Substitutions at a nanobody's interface with a Bacteroidaceae pyrophosphokinase

The starting design was a 116-residue nanobody (VHH) sitting against a mostly helical surface of 2-amino-4-hydroxy-6-hydroxymethyldihydropteridine pyrophosphokinase from Bacteroidaceae. All structures and binding effects here were computed, not measured.

Target sequence: MKTKHRCIICLGSNTESEHHMNWAEEILSDLFPKMRWGEIVETAPEGTETTTSYLNRAAVVETDMGFEDIKILFKDIERKCGRTPEGKQKGIIPLDIDLLVFDMEVIKPADMEKNYVKQALNTLSEQADYTSFTYPSRV

Starting nanobody: QLQLVESGGGLVQAGGSLRLSCTASGSSDFMGWFRQGPGKEREFVAVIDADTGNTYYVDSVKGRFTISRDNAKNTLYLQMNSLKSEDTAVYYCAAFKFPDPFQRYWGKGTRVTVSS

In silico complex, binder last:
């Protein structure tokens, strides 16, 4: 059975964010050798209790890892970066790794409408060698 | 300065089994196995979270390979069953420490050849 998957992810951080974005790129690129990274964008805080700005970055991932394993692995990486439920309640996000699209399915349709997600995704679509990706159609 | 020493590679017929070992000189947050086949880029195979014991596999090896760790010996294992020719590769042990500083360590690799 075919096991290759194409995913779209968005990273976010509002605490030591340049540092956390850099090592997230390193570990994810080691685990997923077929990645295409967008550019880091700085965005205003939304829905957090901190006033510090966010850094966000989108990426395309090709992997033969299944959906549930990817989700759990991303949560483990977030936790190892220092993410806690208590910190999240205070608006402290050392690293957030969101799986937005998996193959033909939009996982987080509400997130796809957020400005910071659109900004991050635009850095992928503006790349000269980037082929356009297609979200699953809505009926 | 974390040292990783792999062993257990060799020649095996398709359908056979091998067990790889990797002894680490210290602790880490993730340990895992990567492989590089002839003319291919290095790819992820399996990783284990040293704290929780959670394991992660690429789908192509699920049900055939089992990653495990002996915490007392800082030794990582990869049990490889039902081997296929596409499993032929140099297998590397890797260890990762998080987050500050991020540190990545690789072994020198052990060769696995699967013949028909």
């Amino acid at each position: 059975m075919k096991t290759k998957h194409r995913c779209i992810i968005c990273l976010g951080s509002n605490t030591e964010s340049e540092h956390h974005m850099n090592w997230a790129e390193e570990i994810l690129s080691d685990l997923f050798p077929k990645m295409r990274w967008g550019e880091i964008v700085e965005t205003a805080p939304e829905g957090t209790e901190t006033t510090t700005s966010y850094l966000n970055r989108a990426a395309v991932v090709e992997t033969d890892m299944g959906f549930e394993d990817i989700k759990i692995l991303f949560k483990d990486i977030e936790r190892k970066c220092g993410r806690t439920p208590e910190g999240k309640q205070k608006g402290i996000i050392p690293l957030d790794i969101d799986l937005l699209v998996f193959d033909m399915e939009v996982i987080k349709p509400a997130d796809m409408e957020k400005n910071y997600v659109k900004q991050a995704l635009n850095t992928l679509s503006e790349q000269a060698d980037y082929t356009s990706f297609t979200y699953p159609s809505r009926v | 300065q974390l040292q990783l020493v792999e062993s257990g590679g060799g020649l095996v017929q398709a359908g056979g089994s091998l067990r790889l070992s990797c002894t680490a000189s210290g602790s880490s947050d993730f340990m895992g196995w990567f492989r590089q086949g002839p003319g291919k880029e290095r790819e992820f195979v399996a990783v284990i979270d040293a704290d929780t014991g959670n394991t992660y596999y690429v789908d192509s090896v699920k049900g055939r390979f089992t990653i495990s760790r002996d915490n007392a010996k800082n030794t990582l294992y990869l049990q490889m069953n039902s081997l296929k020719s596409e499993d032929t590769a140099v297998y590397y042990c890797a260890a990762f420490k998080f987050p500050d500083p991020f540190q990545r360590y690789w072994g020198k690799g052990t060769r696995v050849t699967v013949s028909s």

Numbering runs sequentially along each chain and follows no antibody scheme. The nanobody's CDR3 loop laid F96, F98, P99 and F102 along the target helix carrying W23, E26, I27 and D30, while binder R104 formed salt bridges to those two acids. On a second helix, binder F30 and Y56 covered the stretch from target I72 to K80, and binder D49 and D51 paired with target K80. Framework residues, including F44, V58 and D59, met the target loop around D64 and M65.

1. D51->Y with F102->R was a large predicted loss for binding. Binder D51 had paired with target K80, and binder F102 had rested on target W23, E26 and I27. The mutant could not be placed reliably on the target. Giving up a salt bridge and an aromatic contact together was a plausible cause, but this mutant could not separate the two.

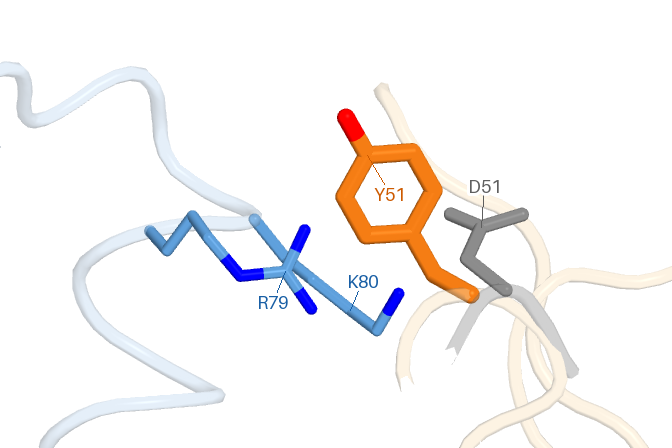
D51->Y overlaid on the earlier design's pose, with the old side chain gray, the new one orange, and target R79 and K80 blue. Only one of the repeated predictions is pictured each time, with dashes for its possible hydrogen bonds; only those that persist from model to model count as bonds in the text.

2. Next came P99->G. Predicted verdict: a large gain, making it the running best. The proline had packed against target W23 and C81, whereas glycine only grazed target H19 and W23. Binder R104 also gained packing against target E26. Since direct contact at position 99 shrank, the benefit may have come from removing proline's backbone constraint and letting the loop settle.

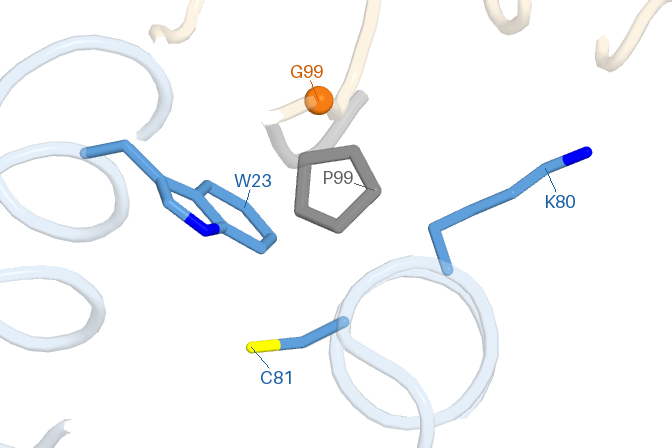
P99->G beside target W23, K80 and C81.

3. F102->V, when placed in the running best, shifted predicted binding unfavorably. Valine still touched target W23 and I27, but a backbone hydrogen bond replaced the packing against target E26. Despite some new polar contacts elsewhere, binder F96 lost its packing with target I27, as did binder F34 with target D30. The smaller side chain probably supported this helix less well.

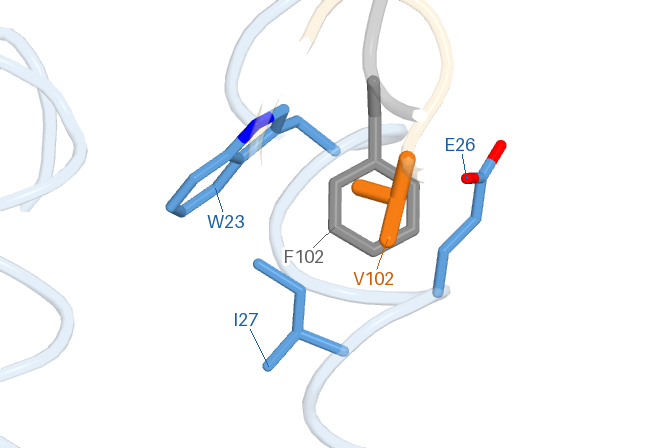
F102->V with target W23, E26 and I27.

4. D29->Y was evaluated against the running best, and the computed call was unfavorable. The aspartate had leaned on target K80, while tyrosine found no lasting partner, and binder R104 stopped packing against target E26. A small acid seemed a better neighbor for the lysine than a bulky, neutral ring.

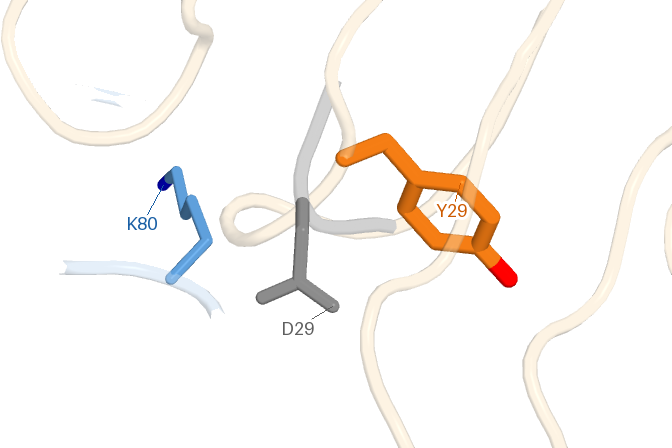
D29->Y near target K80.

5. With D49->R and F98->M, the binder's predicted hold loosened sharply. Binder D49 had formed a salt bridge to target K80 while sitting near target D76, and binder F98 had touched target W23, I27 and K80. No dependable binding arrangement emerged for the mutant. Arginine may have repelled the lysine, and methionine may have filled the ring's space poorly, but neither effect was isolated.

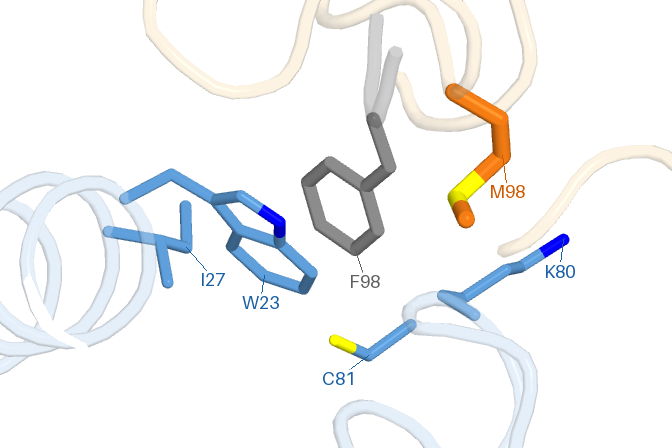
F98->M overlaid on the earlier design's pose, with target W23, I27, K80 and C81.

6. In the modelled complex, the F96->M mutant bound far less favorably than the running best. Phenylalanine had covered target I27 and D30; methionine touched D30 and L31 instead. Binder R104 also lost both its packing and its salt bridge with target E26. The rigid ring may have organized its neighbors in a way a flexible chain could not.

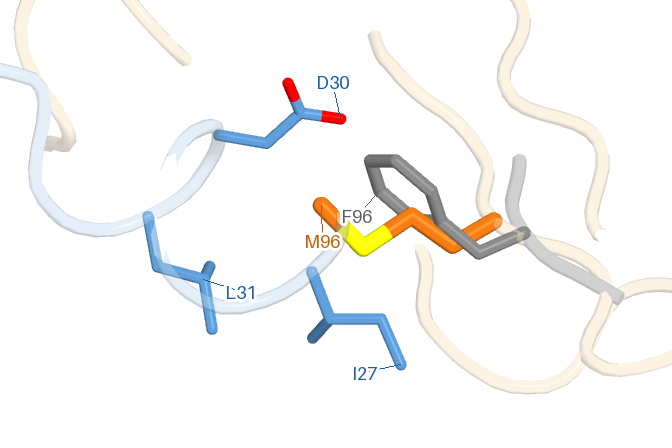
F96->M with target I27, D30 and L31.

7. P101->R was a predicted gain for binding and joined G99 in the running best. Proline had only brushed target H19, and arginine made similarly faint contact with target H19 and W23, which did little to explain the result. Among the shifts elsewhere, binder N54 gained a hydrogen bond to target D76, and binder Y56 traded packing against target D76 for D69. The benefit may have been indirect.

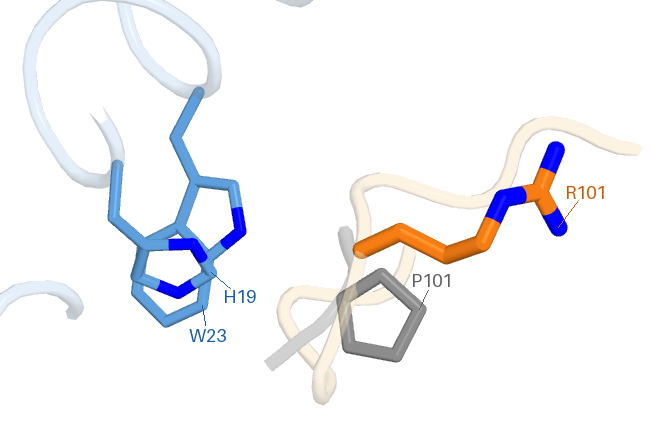
P101->R near target H19 and W23.

8. Next was F98->L. Predicted verdict: a large loss. Leucine reached the same target residues as phenylalanine, W23, I27 and K80, although binder F30 replaced binder F96 against target I27. Touching the same partners does not guarantee the same fit, and the broad aromatic face probably filled the space between the helices better.

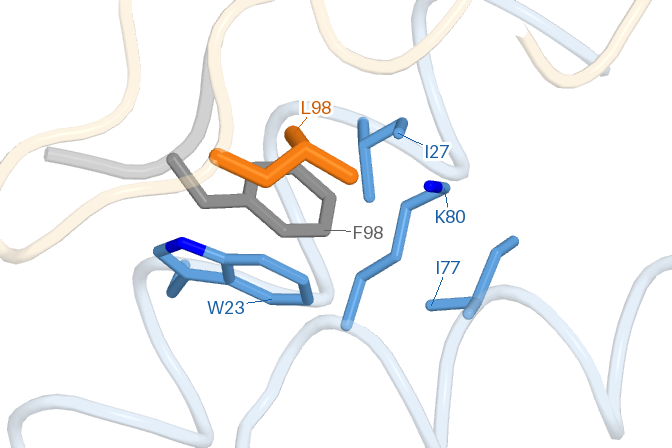
F98->L among target W23, I27, I77 and K80.

9. G99->T, introduced into the running best, shifted predicted binding strongly for the worse. By this stage the glycine made a backbone hydrogen bond to target W23, which threonine merely skimmed. New packing between binder F102 and that tryptophan did not compensate. Taken with the proline result, this suggested that the loop needed glycine's small size or backbone freedom.

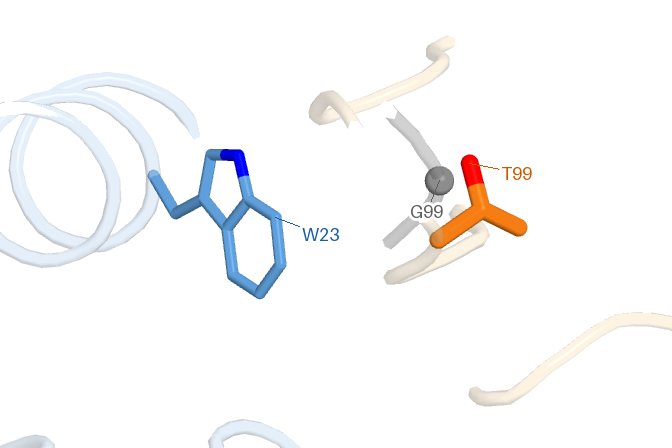
G99->T beside target W23.

10. D49->E and F98->Q were evaluated together, and the computed call was strongly unfavorable. Glutamate kept the salt bridge to target K80 and added packing against target D76 and K80. Glutamine retained target W23 but lost I27 and K80, and binder F30 also came away from that lysine. A polar amide in a largely hydrophobic site was a reasonable suspect, though the longer acid could have contributed.

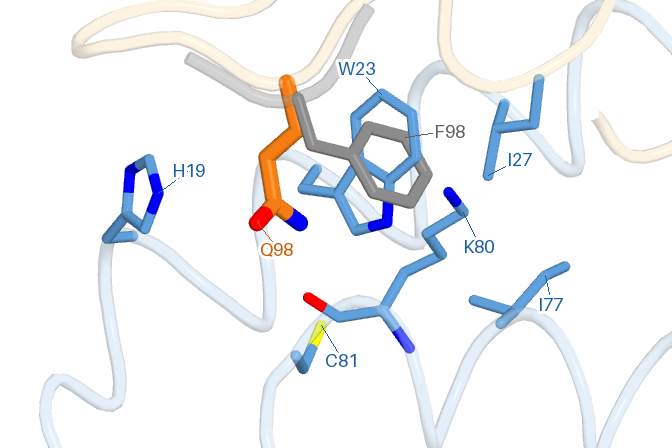
F98->Q with target H19, W23, I27, I77, K80 and C81.

11. With S28->A and T52->N, the predicted hold tightened, and both were carried into the running best. Binder position 28 had no stable target contact before or after. At position 52, threonine's glancing contact with target D76 became a hydrogen bond from asparagine, whose amide is a good donor to a carboxylate. That offered a possible explanation, but neither substitution was tested alone.

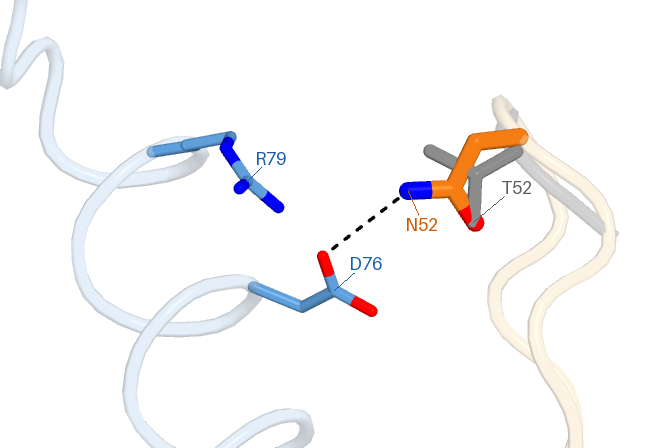
T52->N with target D76 and R79.

12. In the modelled complex, the D49->L mutant bound much less favorably than the running best. Leucine packed against target D76 and removed the like-charge pairing there, but gave up the salt bridge to target K80. Binder F30 also lost its packing with both residues. New salt bridges from binder D29 and D51 did not rescue it, suggesting that the acid at 49 was worth more than its repulsion cost.

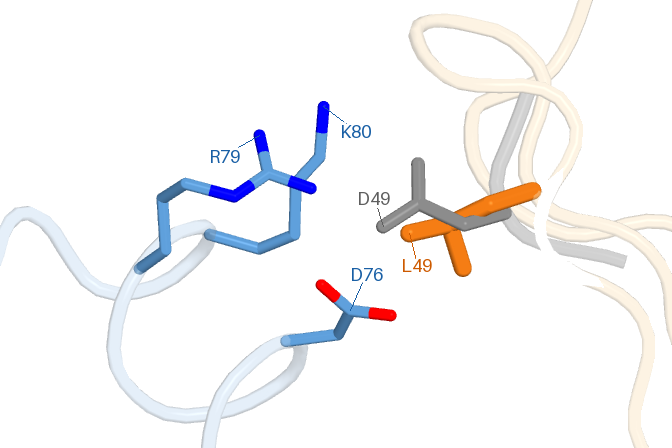
D49->L beside target D76, R79 and K80.

13. Y56->R was a predicted loss for binding. Tyrosine had lain against target D69, I72 and L73 and hydrogen-bonded to target D76. Arginine kept the first two contacts and formed a salt bridge with D69, but lost L73 and the hydrogen bond. The new charge pair apparently could not replace the combined work of ring and hydroxyl.

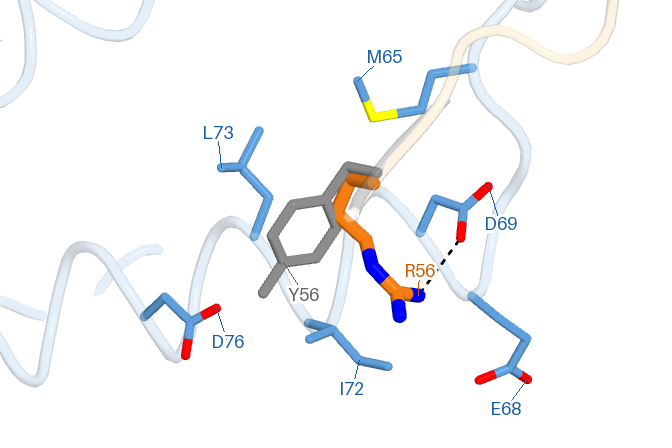
Y56->R with target M65, E68, D69, I72, L73 and D76.

14. Then came N54->H. Predicted verdict: about neutral, so asparagine stayed. Histidine preserved the hydrogen bond to target D76 and added packing against target I72. Either polar side chain seemed able to serve the aspartate, and the extra contact brought no clear benefit.

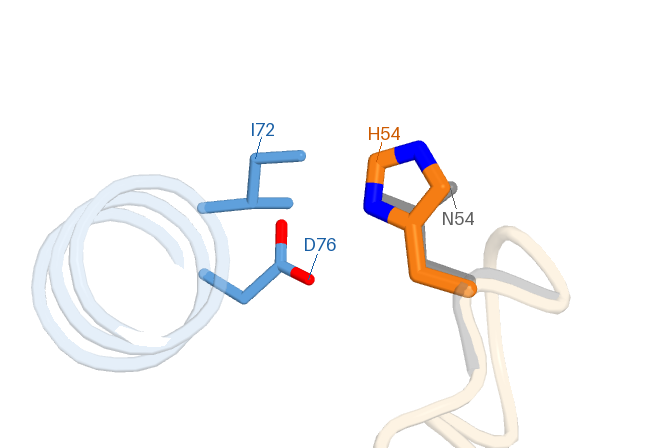
N54->H near target I72 and D76.

15. F102->R, placed alone in the running best, shifted predicted binding very unfavorably. Phenylalanine's packing against target E26 and I27 gave way to a salt bridge with E26, while binder R104 lost its own bridge to that glutamate. The arginine appeared to take over an existing partner at the price of hydrophobic contact.

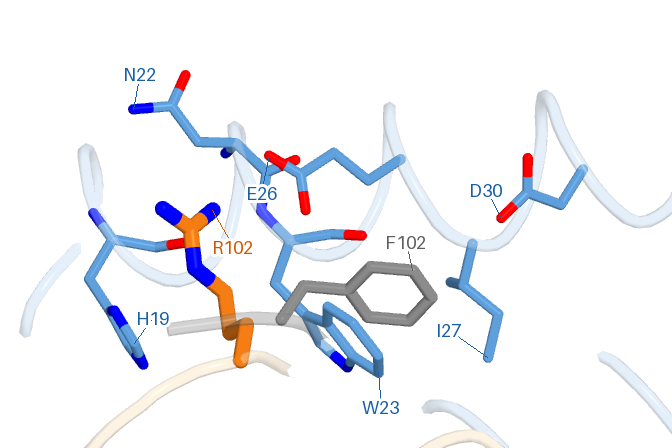
F102->R with target H19, N22, W23, E26, I27 and D30.

The best design overall was mutant 11, carrying S28->A, T52->N, P99->G and P101->R. It was predicted to bind far better than the start, with a confidently modelled interface.

Final nanobody: QLQLVESGGGLVQAGGSLRLSCTASGSADFMGWFRQGPGKEREFVAVIDADNGNTYYVDSVKGRFTISRDNAKNTLYLQMNSLKSEDTAVYYCAAFKFGDRFQRYWGKGTRVTVSS

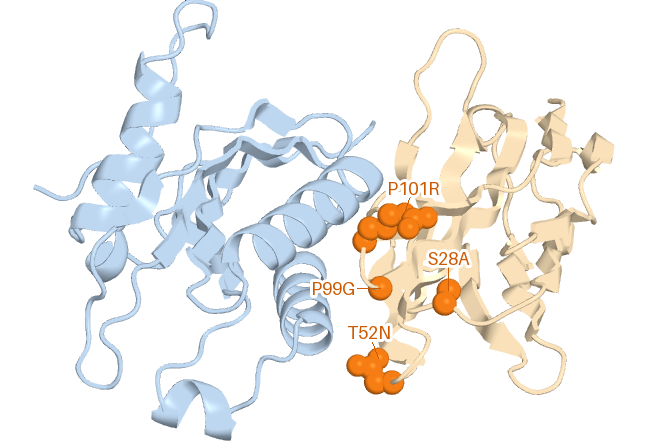
The final complex, with the target pale blue, the binder pale orange, and side chains that differ from the start as orange spheres.

For this target, the predictions favored aromatic packing along the helix bearing W23 and I27. Phenylalanine at binder positions 96, 98 and 102 beat every replacement tried, even hydrophobic ones. In the same loop they preferred glycine at 99 to proline or threonine, and arginine at 101 to proline, the latter for unclear reasons.

On the second helix, they favored aspartate at binder position 49 facing target K80, and hydrogen-bonding groups around target D76: binder Y56, asparagine or histidine at 54, and asparagine at 52, tested only alongside A28. Binder D29 also did better than tyrosine. Binder F30, R104 and the framework contacts remained in the interface but were never substituted. The moves to avoid, by these predictions, were shrinking the aromatic anchors, trading them for apparent salt bridges, and removing the acid at 49 merely because a like charge sat nearby.